A binder for this site, on an SH3 beta-barrel fold-containing protein from Bacteroides, faces a problem of mixed chemistry. The target's helices display aromatic and aliphatic side chains alongside lysines, histidines and small hydroxyl groups. Covering greasy surface is generally favorable, whereas stripping water from a polar group carries a cost unless a new partner replaces it.

The target sequence is: MKKNFRHDVMSLAHRIFSLAQMSWSIALKKAWLIVKLITKMHKGVASFQYQKTDGSIRSAQGTLLKSITDLLVNGNGKSNDKTVAYFDIEKQAFRCFKIENILTIA

The starting design, a three-helix minibinder of 65 residues, is: SEAMKELLERAKKYLEENPDQREDLREFLKEVIEEIEEEGDEDDEMQKEFLEFAKEMLKVVEAMQ

Predicted complex (target, then binder):
């Protein structure tokens, strides 16, 4: 797991704090989905859904495999406290989504 | 961790102020603990810390009964 894409303890705690403006059950459910997704993406390609800012739903296949992220050394693949970045297989580019918008993981 | 302890304290204060949210949280915590113990990656530090937080939070919620 690489430091640039890794969820450490502070990042997880901060994301839960950010999500707690919802009900705690919703915030923790979304936080767990994010943890699972990031773990899966570091091991391979994950399938997941999130709501885009326009309200539509994206069904995405994404990855954070080191072999792919090492080829793209710019800042496009960085996550922050409010978003998750991933390499989108269909788009062939890094994309991100807001953590509160995660819906499901296949 | 210190961040998880602070998060637990914030959650405890929230549940003291919002008792109607306790049952939903309790049910979710039981479900997620079961999921992590059955399907979780024991080598993933972040999943381990989330599990520990969920167990501590469940204890807090059940003590408020």
């Amino acid at each position: 797991m690489k430091k640039n894409f890794r969820h450490d303890v502070m990042s997880l705690a901060h994301r839960i704090f950010s999500l707690a403006q919802m009900s705690w059950s919703i915030a923790l459910k979304k936080a767990w989905l994010i943890v699972k997704l990031i773990t899966k993406m570091h091991k391979g390609v994950a399938s997941f859904q999130y709501q885009k800012t326009d309200g539509s739903i994206r069904s995405a296949q994404g990855t954070l495999l080191k072999s792919i992220t090492d080829l793209l050394v710019n800042g496009n693949g960085k996550s922050n406290d409010k978003t998750v970045a991933y390499f989108d297989i269909e788009k062939q580019a890094f994309r991100c989504f807001k953590i509160e918008n995660i819906l499901t993981i296949a | 961790s210190e961040a998880m302890k602070e998060l637990l304290e914030r959650a405890k204060k929230y549940l003291e102020e919002n008792p109607d949210q306790r049952e939903d949280l309790r049910e979710f915590l039981k479900e997620v603990i079961e999921e992590i113990e059955e399907e979780g990656d024991e080598d993933d530090e972040m999943q381990k810390e989330f599990l520990e937080f969920a167990k501590e939070m469940l204890k807090v919620v059940e003590a408020m009964q």

All structures and outcomes here are computed, so each verdict comes from a prediction and not from an assay. Each mutant is compared with the parent sequence, meaning the best design up to that point.

The swap p.Glu35Ile, in binder helix 2, is expected to hurt badly. In the parent sequence, Glu35 lies against target Trp32, hydrogen-bonds to it and forms a salt bridge with target Lys36. Isoleucine can make neither polar interaction, which may explain the loss, although the mutant cannot be placed reliably on the target.

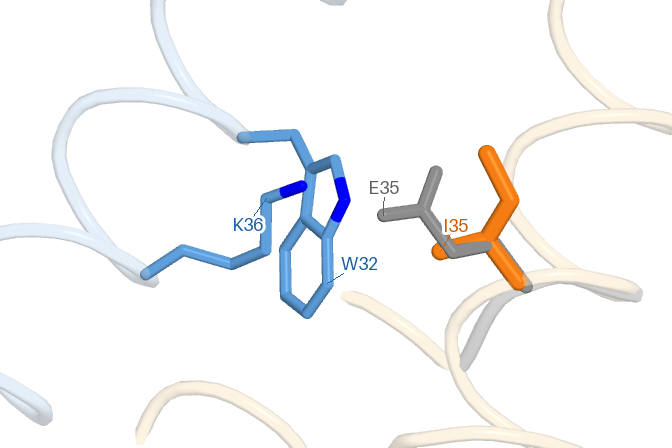
The p.Glu35Ile swap overlaid on the parent pose near target Trp32 and Lys36, with the old side chain gray, the new one orange and target residues blue. Only one of the repeated predictions is pictured each time, with dashes for its possible hydrogen bonds; some don't hold up in repeat predictions, and the text doesn't count them.

In the loop between binder helices 2 and 3, p.Asp44Leu is also expected to hurt severely. The original aspartate hydrogen-bonds to target Thr39. Leucine puts a bulkier, greasy group in its place, but with no dependable pose for the mutant, the cause remains uncertain.

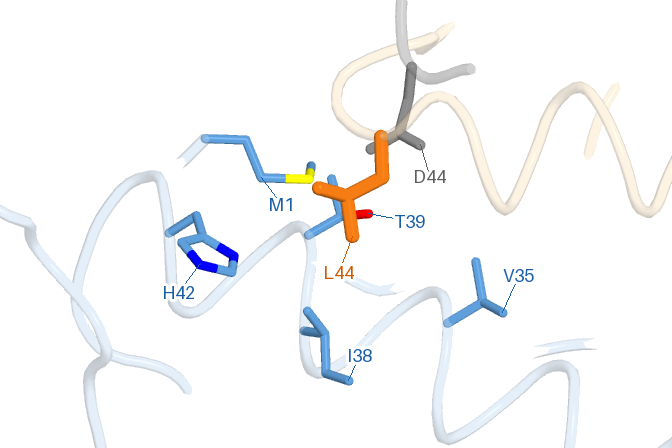
The p.Asp44Leu swap overlaid on the parent pose, near target Val35, Ile38, Thr39 and His42.

The helix 2 mutant p.Phe28Ala is expected to help. Phenylalanine rests on target Leu28 and Lys29, whereas alanine meets target Ser25. Helix 1 contacts also change, with binder Met4 gaining target Met10, and binder Leu7 and Arg10 gaining target His14, while a few others lapse. Removing the ring may let the helices settle more comfortably. This mutant becomes the parent sequence.

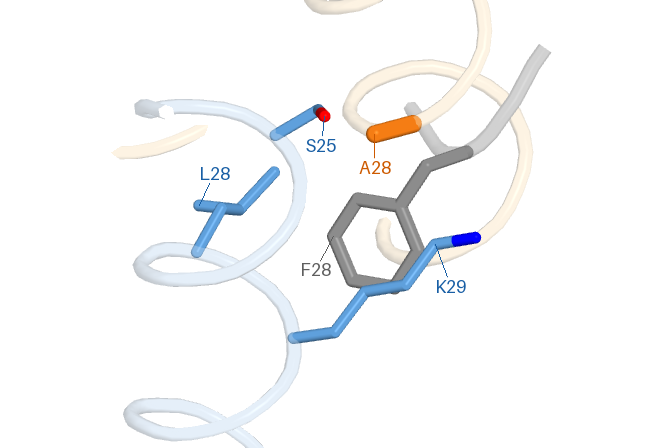
The p.Phe28Ala swap beside target Ser25, Leu28 and Lys29.

Little change is expected from p.Asp44Ala, and it is not kept. Alanine gives up the loop's hydrogen bond to target Thr39 but still touches that residue. The bond therefore looks dispensable, and leucine's earlier trouble may lie in its bulk, though that swap is made on a different parent sequence.

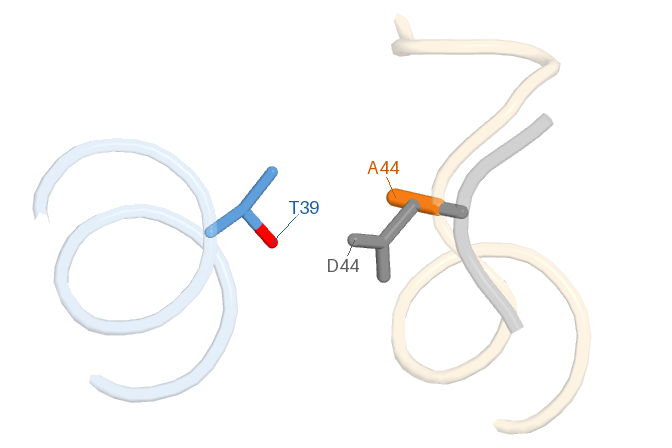
The p.Asp44Ala swap beside target Thr39.

In helix 2, p.Leu25Tyr is expected to hurt. Both side chains contact target Trp24, but binder Leu7 and Arg10 lose their contacts with target Phe17, which binder Tyr14 picks up. The larger ring at position 25 perhaps disturbs how neighboring helix 1 sits.

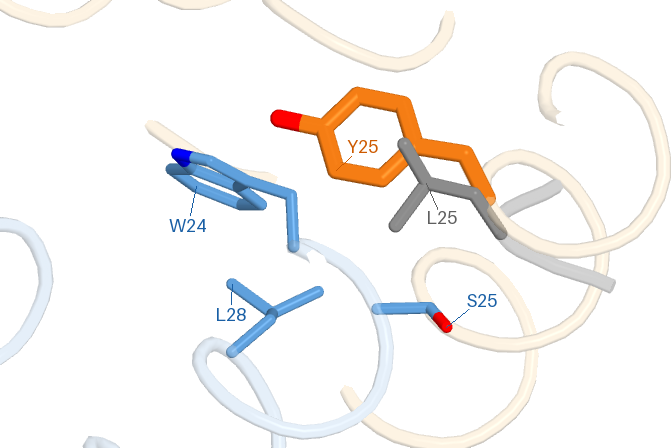
The p.Leu25Tyr swap with target Trp24, Ser25 and Leu28.

The helix 3 swap p.Gln47Lys is expected to be neutral, so glutamine stays. Gln47 leans on target Trp32 and hydrogen-bonds to target Thr39. Lysine touches both without that bond, suggesting that a slender, flexible chain can fill the space adequately.

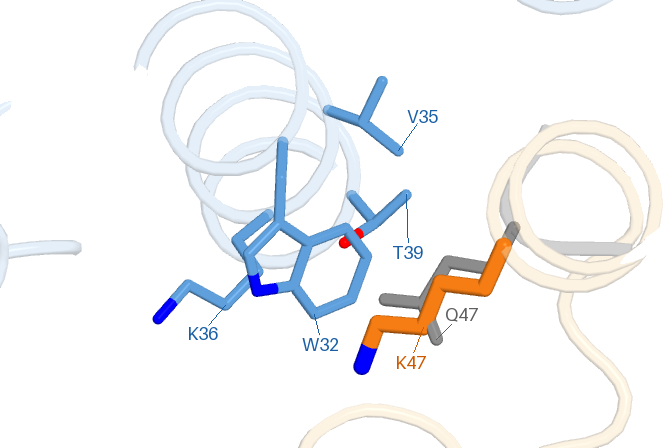
The p.Gln47Lys swap among target Trp32, Val35, Lys36 and Thr39.

No real difference is expected from p.Arg10Lys in helix 1, and the parent sequence stands. Arginine hydrogen-bonds to the target at His14, Ser18 and the backbone of Phe17. Lysine retains only the His14 bond, along with packing against target His14 and Trp24, so the other bonds seem to add little.

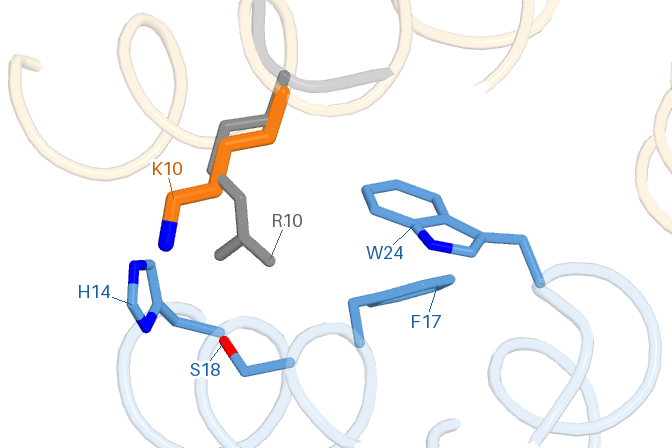
The p.Arg10Lys swap with target His14, Phe17, Ser18 and Trp24.

One helical turn away, p.Leu7Phe is expected to help. Leucine touches target Ala13, His14 and Phe17; phenylalanine keeps these and extends to target Met10 and Trp24. A broad ring plausibly fills this aromatic-rich patch more completely. In helix 2, binder Gln21 also gains a hydrogen bond to the backbone of target Trp24, and binder Leu25 reaches target Leu28. Phe7 joins Ala28 in the parent sequence.

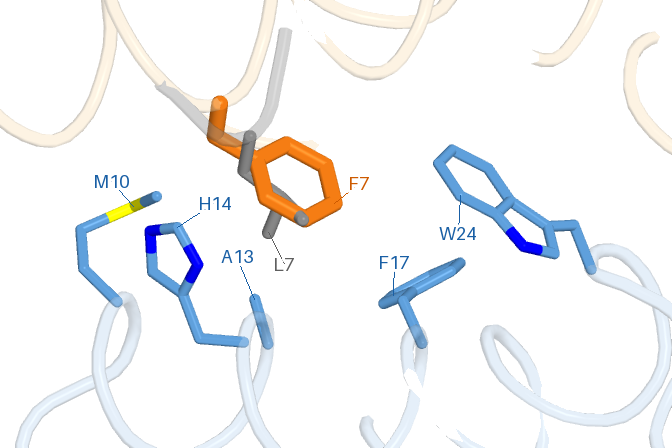
The p.Leu7Phe swap among target Met10, Ala13, His14, Phe17 and Trp24.

The loop mutant p.Asp41Phe is expected to hurt. Aspartate forms a salt bridge with target Lys43, while phenylalanine finds no lasting partner. The likely cost is a lost charge pair with no new packing to repay it.

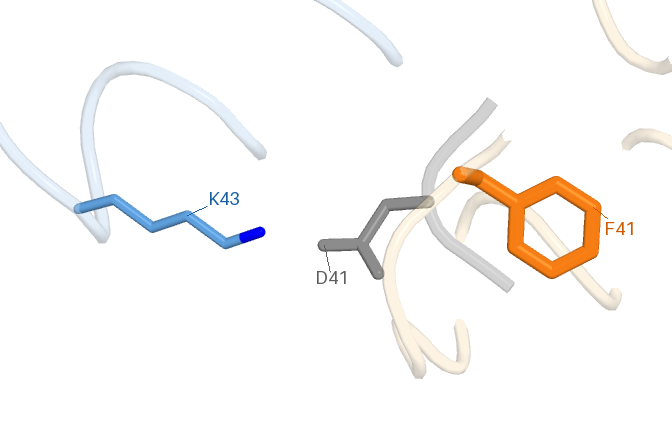
The p.Asp41Phe swap beside target Lys43.

With p.Glu6Ala, predicted binding stays about level, and the swap is set aside. Neither glutamate nor alanine makes a consistent target contact from this helix 1 position, so there appears to be little to gain or lose.

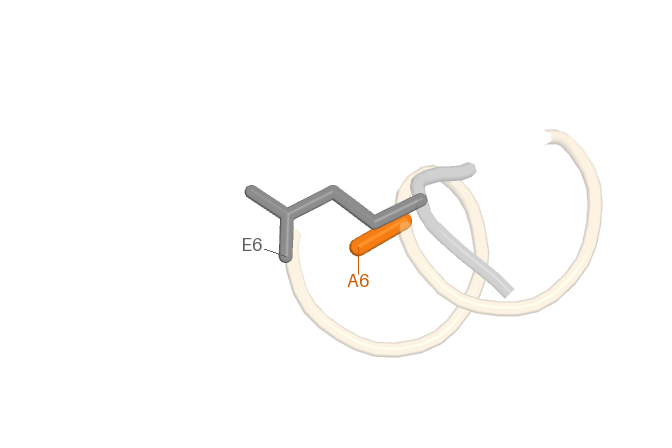
The p.Glu6Ala swap, with no target residue close enough to draw.

Next door, p.Lys5Arg is expected neither to help nor to hurt, and lysine remains. The positive charge is conserved, and neither side chain engages the target steadily.

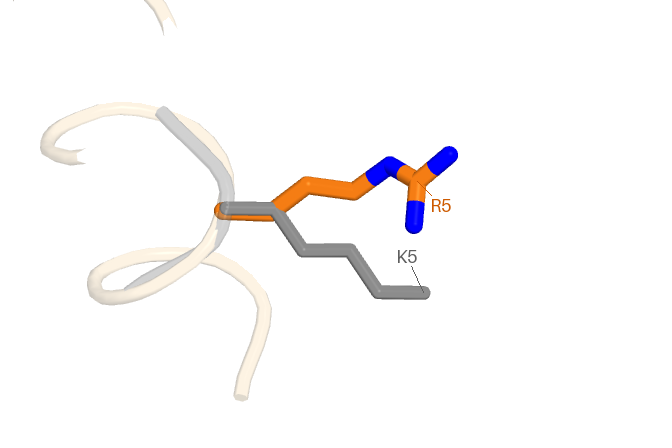
The p.Lys5Arg swap, with no target residue in drawing range.

The mutant p.Phe7Lys is expected to hurt greatly. Of the ring's target partners, lysine keeps only Met10, leaving Ala13, His14, Phe17 and Trp24 and hydrogen-bonding to target Ser11 instead. Taken together, leucine, phenylalanine and lysine suggest that this patch rewards broad hydrophobic cover, which a new polar bond does not replace.

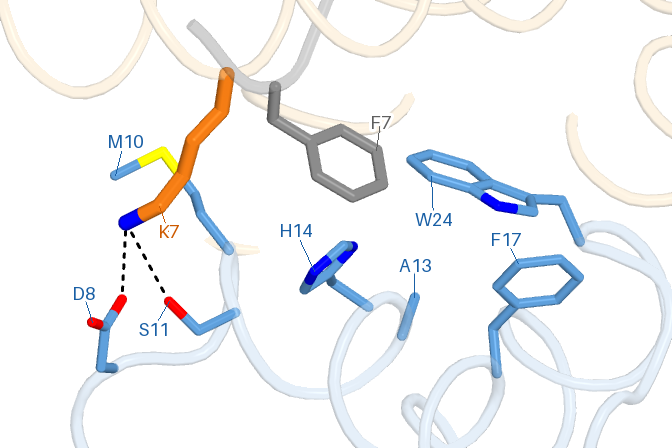
The p.Phe7Lys swap with target Met10, Ser11, Ala13, His14, Phe17 and Trp24.

In helix 3, p.Phe50Asn is likewise expected to hurt a great deal. Phenylalanine nestles among target Val9, Leu28, Ala31, Trp32 and Val35. Asparagine retains only Val9 from that set, hydrogen-bonds to the target backbone at His7 and Val9, and the binder shifts position. A small amide probably cannot anchor the helix in such a greasy hollow.

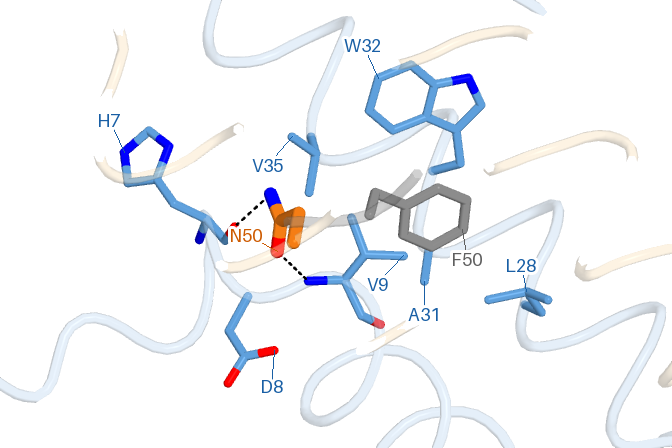
The p.Phe50Asn swap with target His7, Val9, Leu28, Ala31, Trp32 and Val35.

A turn further along, p.Phe53Val is expected to hurt. The ring spans target Val9, Met10, Ala13 and Phe17, whereas valine only grazes the first two. Binder Gln21 also loses its hold on target Ser23 and Trp24. Since valine is still hydrophobic, reach seems to matter here, and its lower helix propensity may contribute.

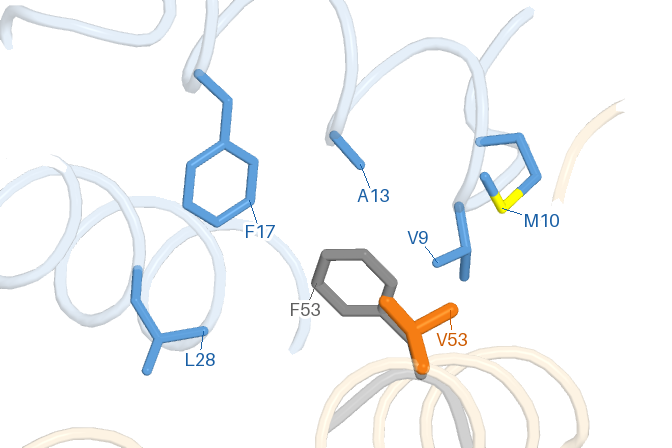
The p.Phe53Val swap near target Val9, Met10, Ala13 and Phe17.

Back in helix 2, p.Glu35Ala is expected to hurt as well. Alanine merely brushes target Trp32, and both the hydrogen bond to that residue and the salt bridge to target Lys36 disappear. With a small and a larger nonpolar replacement both falling short, glutamate's polar pairing is probably what this position contributes.

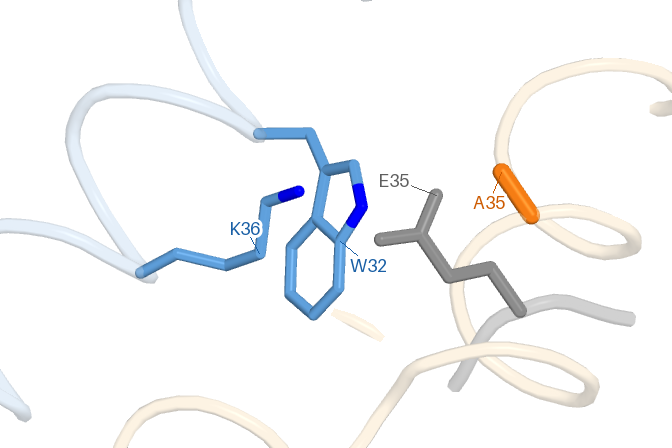
The p.Glu35Ala swap beside target Trp32 and Lys36.

The swap p.Val32Trp is expected to hurt sharply. The binder's valine, in helix 2, fits against target Leu28 and Trp32. A bulky indole may simply lack room there, but the mutant yields no trustworthy pose in which to check this.

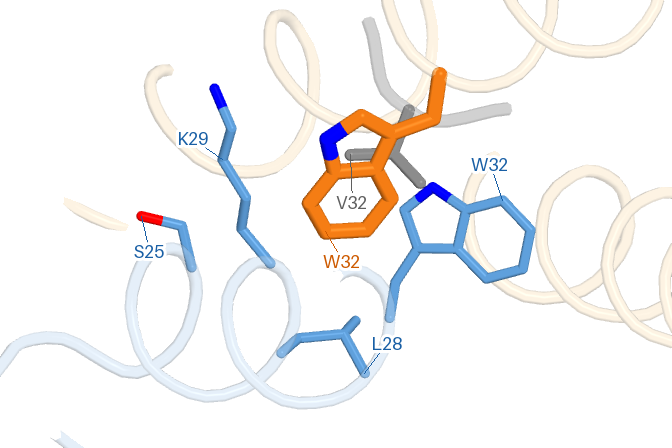
The p.Val32Trp swap overlaid on the parent pose, with target Ser25, Leu28, Lys29 and Trp32.

In helix 3, p.Gln47His is expected to hurt severely. Histidine stays against target Trp32 but loses both the packing and the hydrogen bond with target Thr39. Elsewhere, binder Val32 parts from target Trp32, and binder Arg10 loses its bond to target His14. Because lysine is tolerated in an earlier parent sequence without the Thr39 bond, the shorter reach and rigid ring of histidine are likelier culprits than that bond alone.

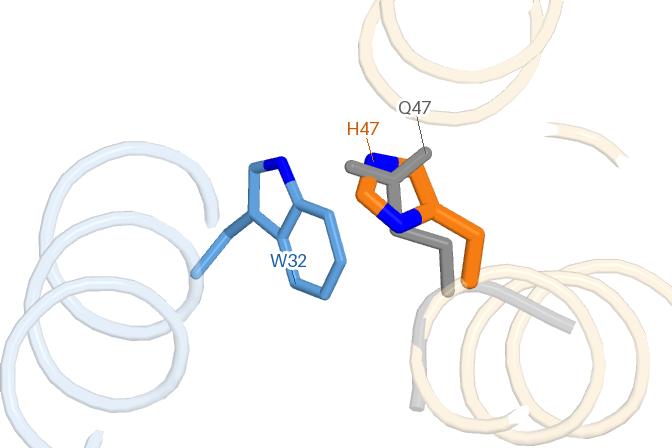
The p.Gln47His swap beside target Trp32, with the parent binder overlaid on the mutant's pose.

The best design overall is p.Leu7Phe+p.Phe28Ala, which has a confidently modelled interface and is predicted to bind far better than the starting design.

Its sequence is: SEAMKEFLERAKKYLEENPDQREDLREALKEVIEEIEEEGDEDDEMQKEFLEFAKEMLKVVEAMQ

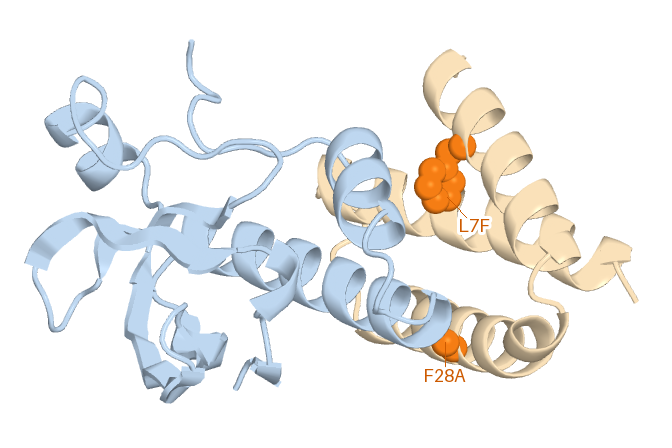
The whole final complex, with the target pale blue, the binder pale orange and the side chains that differ from the start as orange spheres.

For this target, the predictions favor broad hydrophobic rings at binder positions 7, 50 and 53. Phe7 and Phe53 share the target surface around Met10, Ala13 and Phe17, while binder Phe50 occupies the hollow beside target Leu28, Trp32 and Val35. Helix 2 fares better with modest side chains: alanine at 28, valine at 32 and leucine at 25 each outperform the aromatic alternative.

Around that core, the predictions favor acidic residues at binder positions 35 and 41, facing target Lys36 and Lys43, and a flexible chain such as glutamine or lysine at 47, reaching target Thr39. The binder tolerates arginine at 5, alanine at 6, lysine at 10 and alanine at 44. The changes to avoid are shrinking the aromatic anchors or making them polar, crowding helix 2 with rings, placing histidine at 47, and putting large greasy residues at loop positions 41 and 44.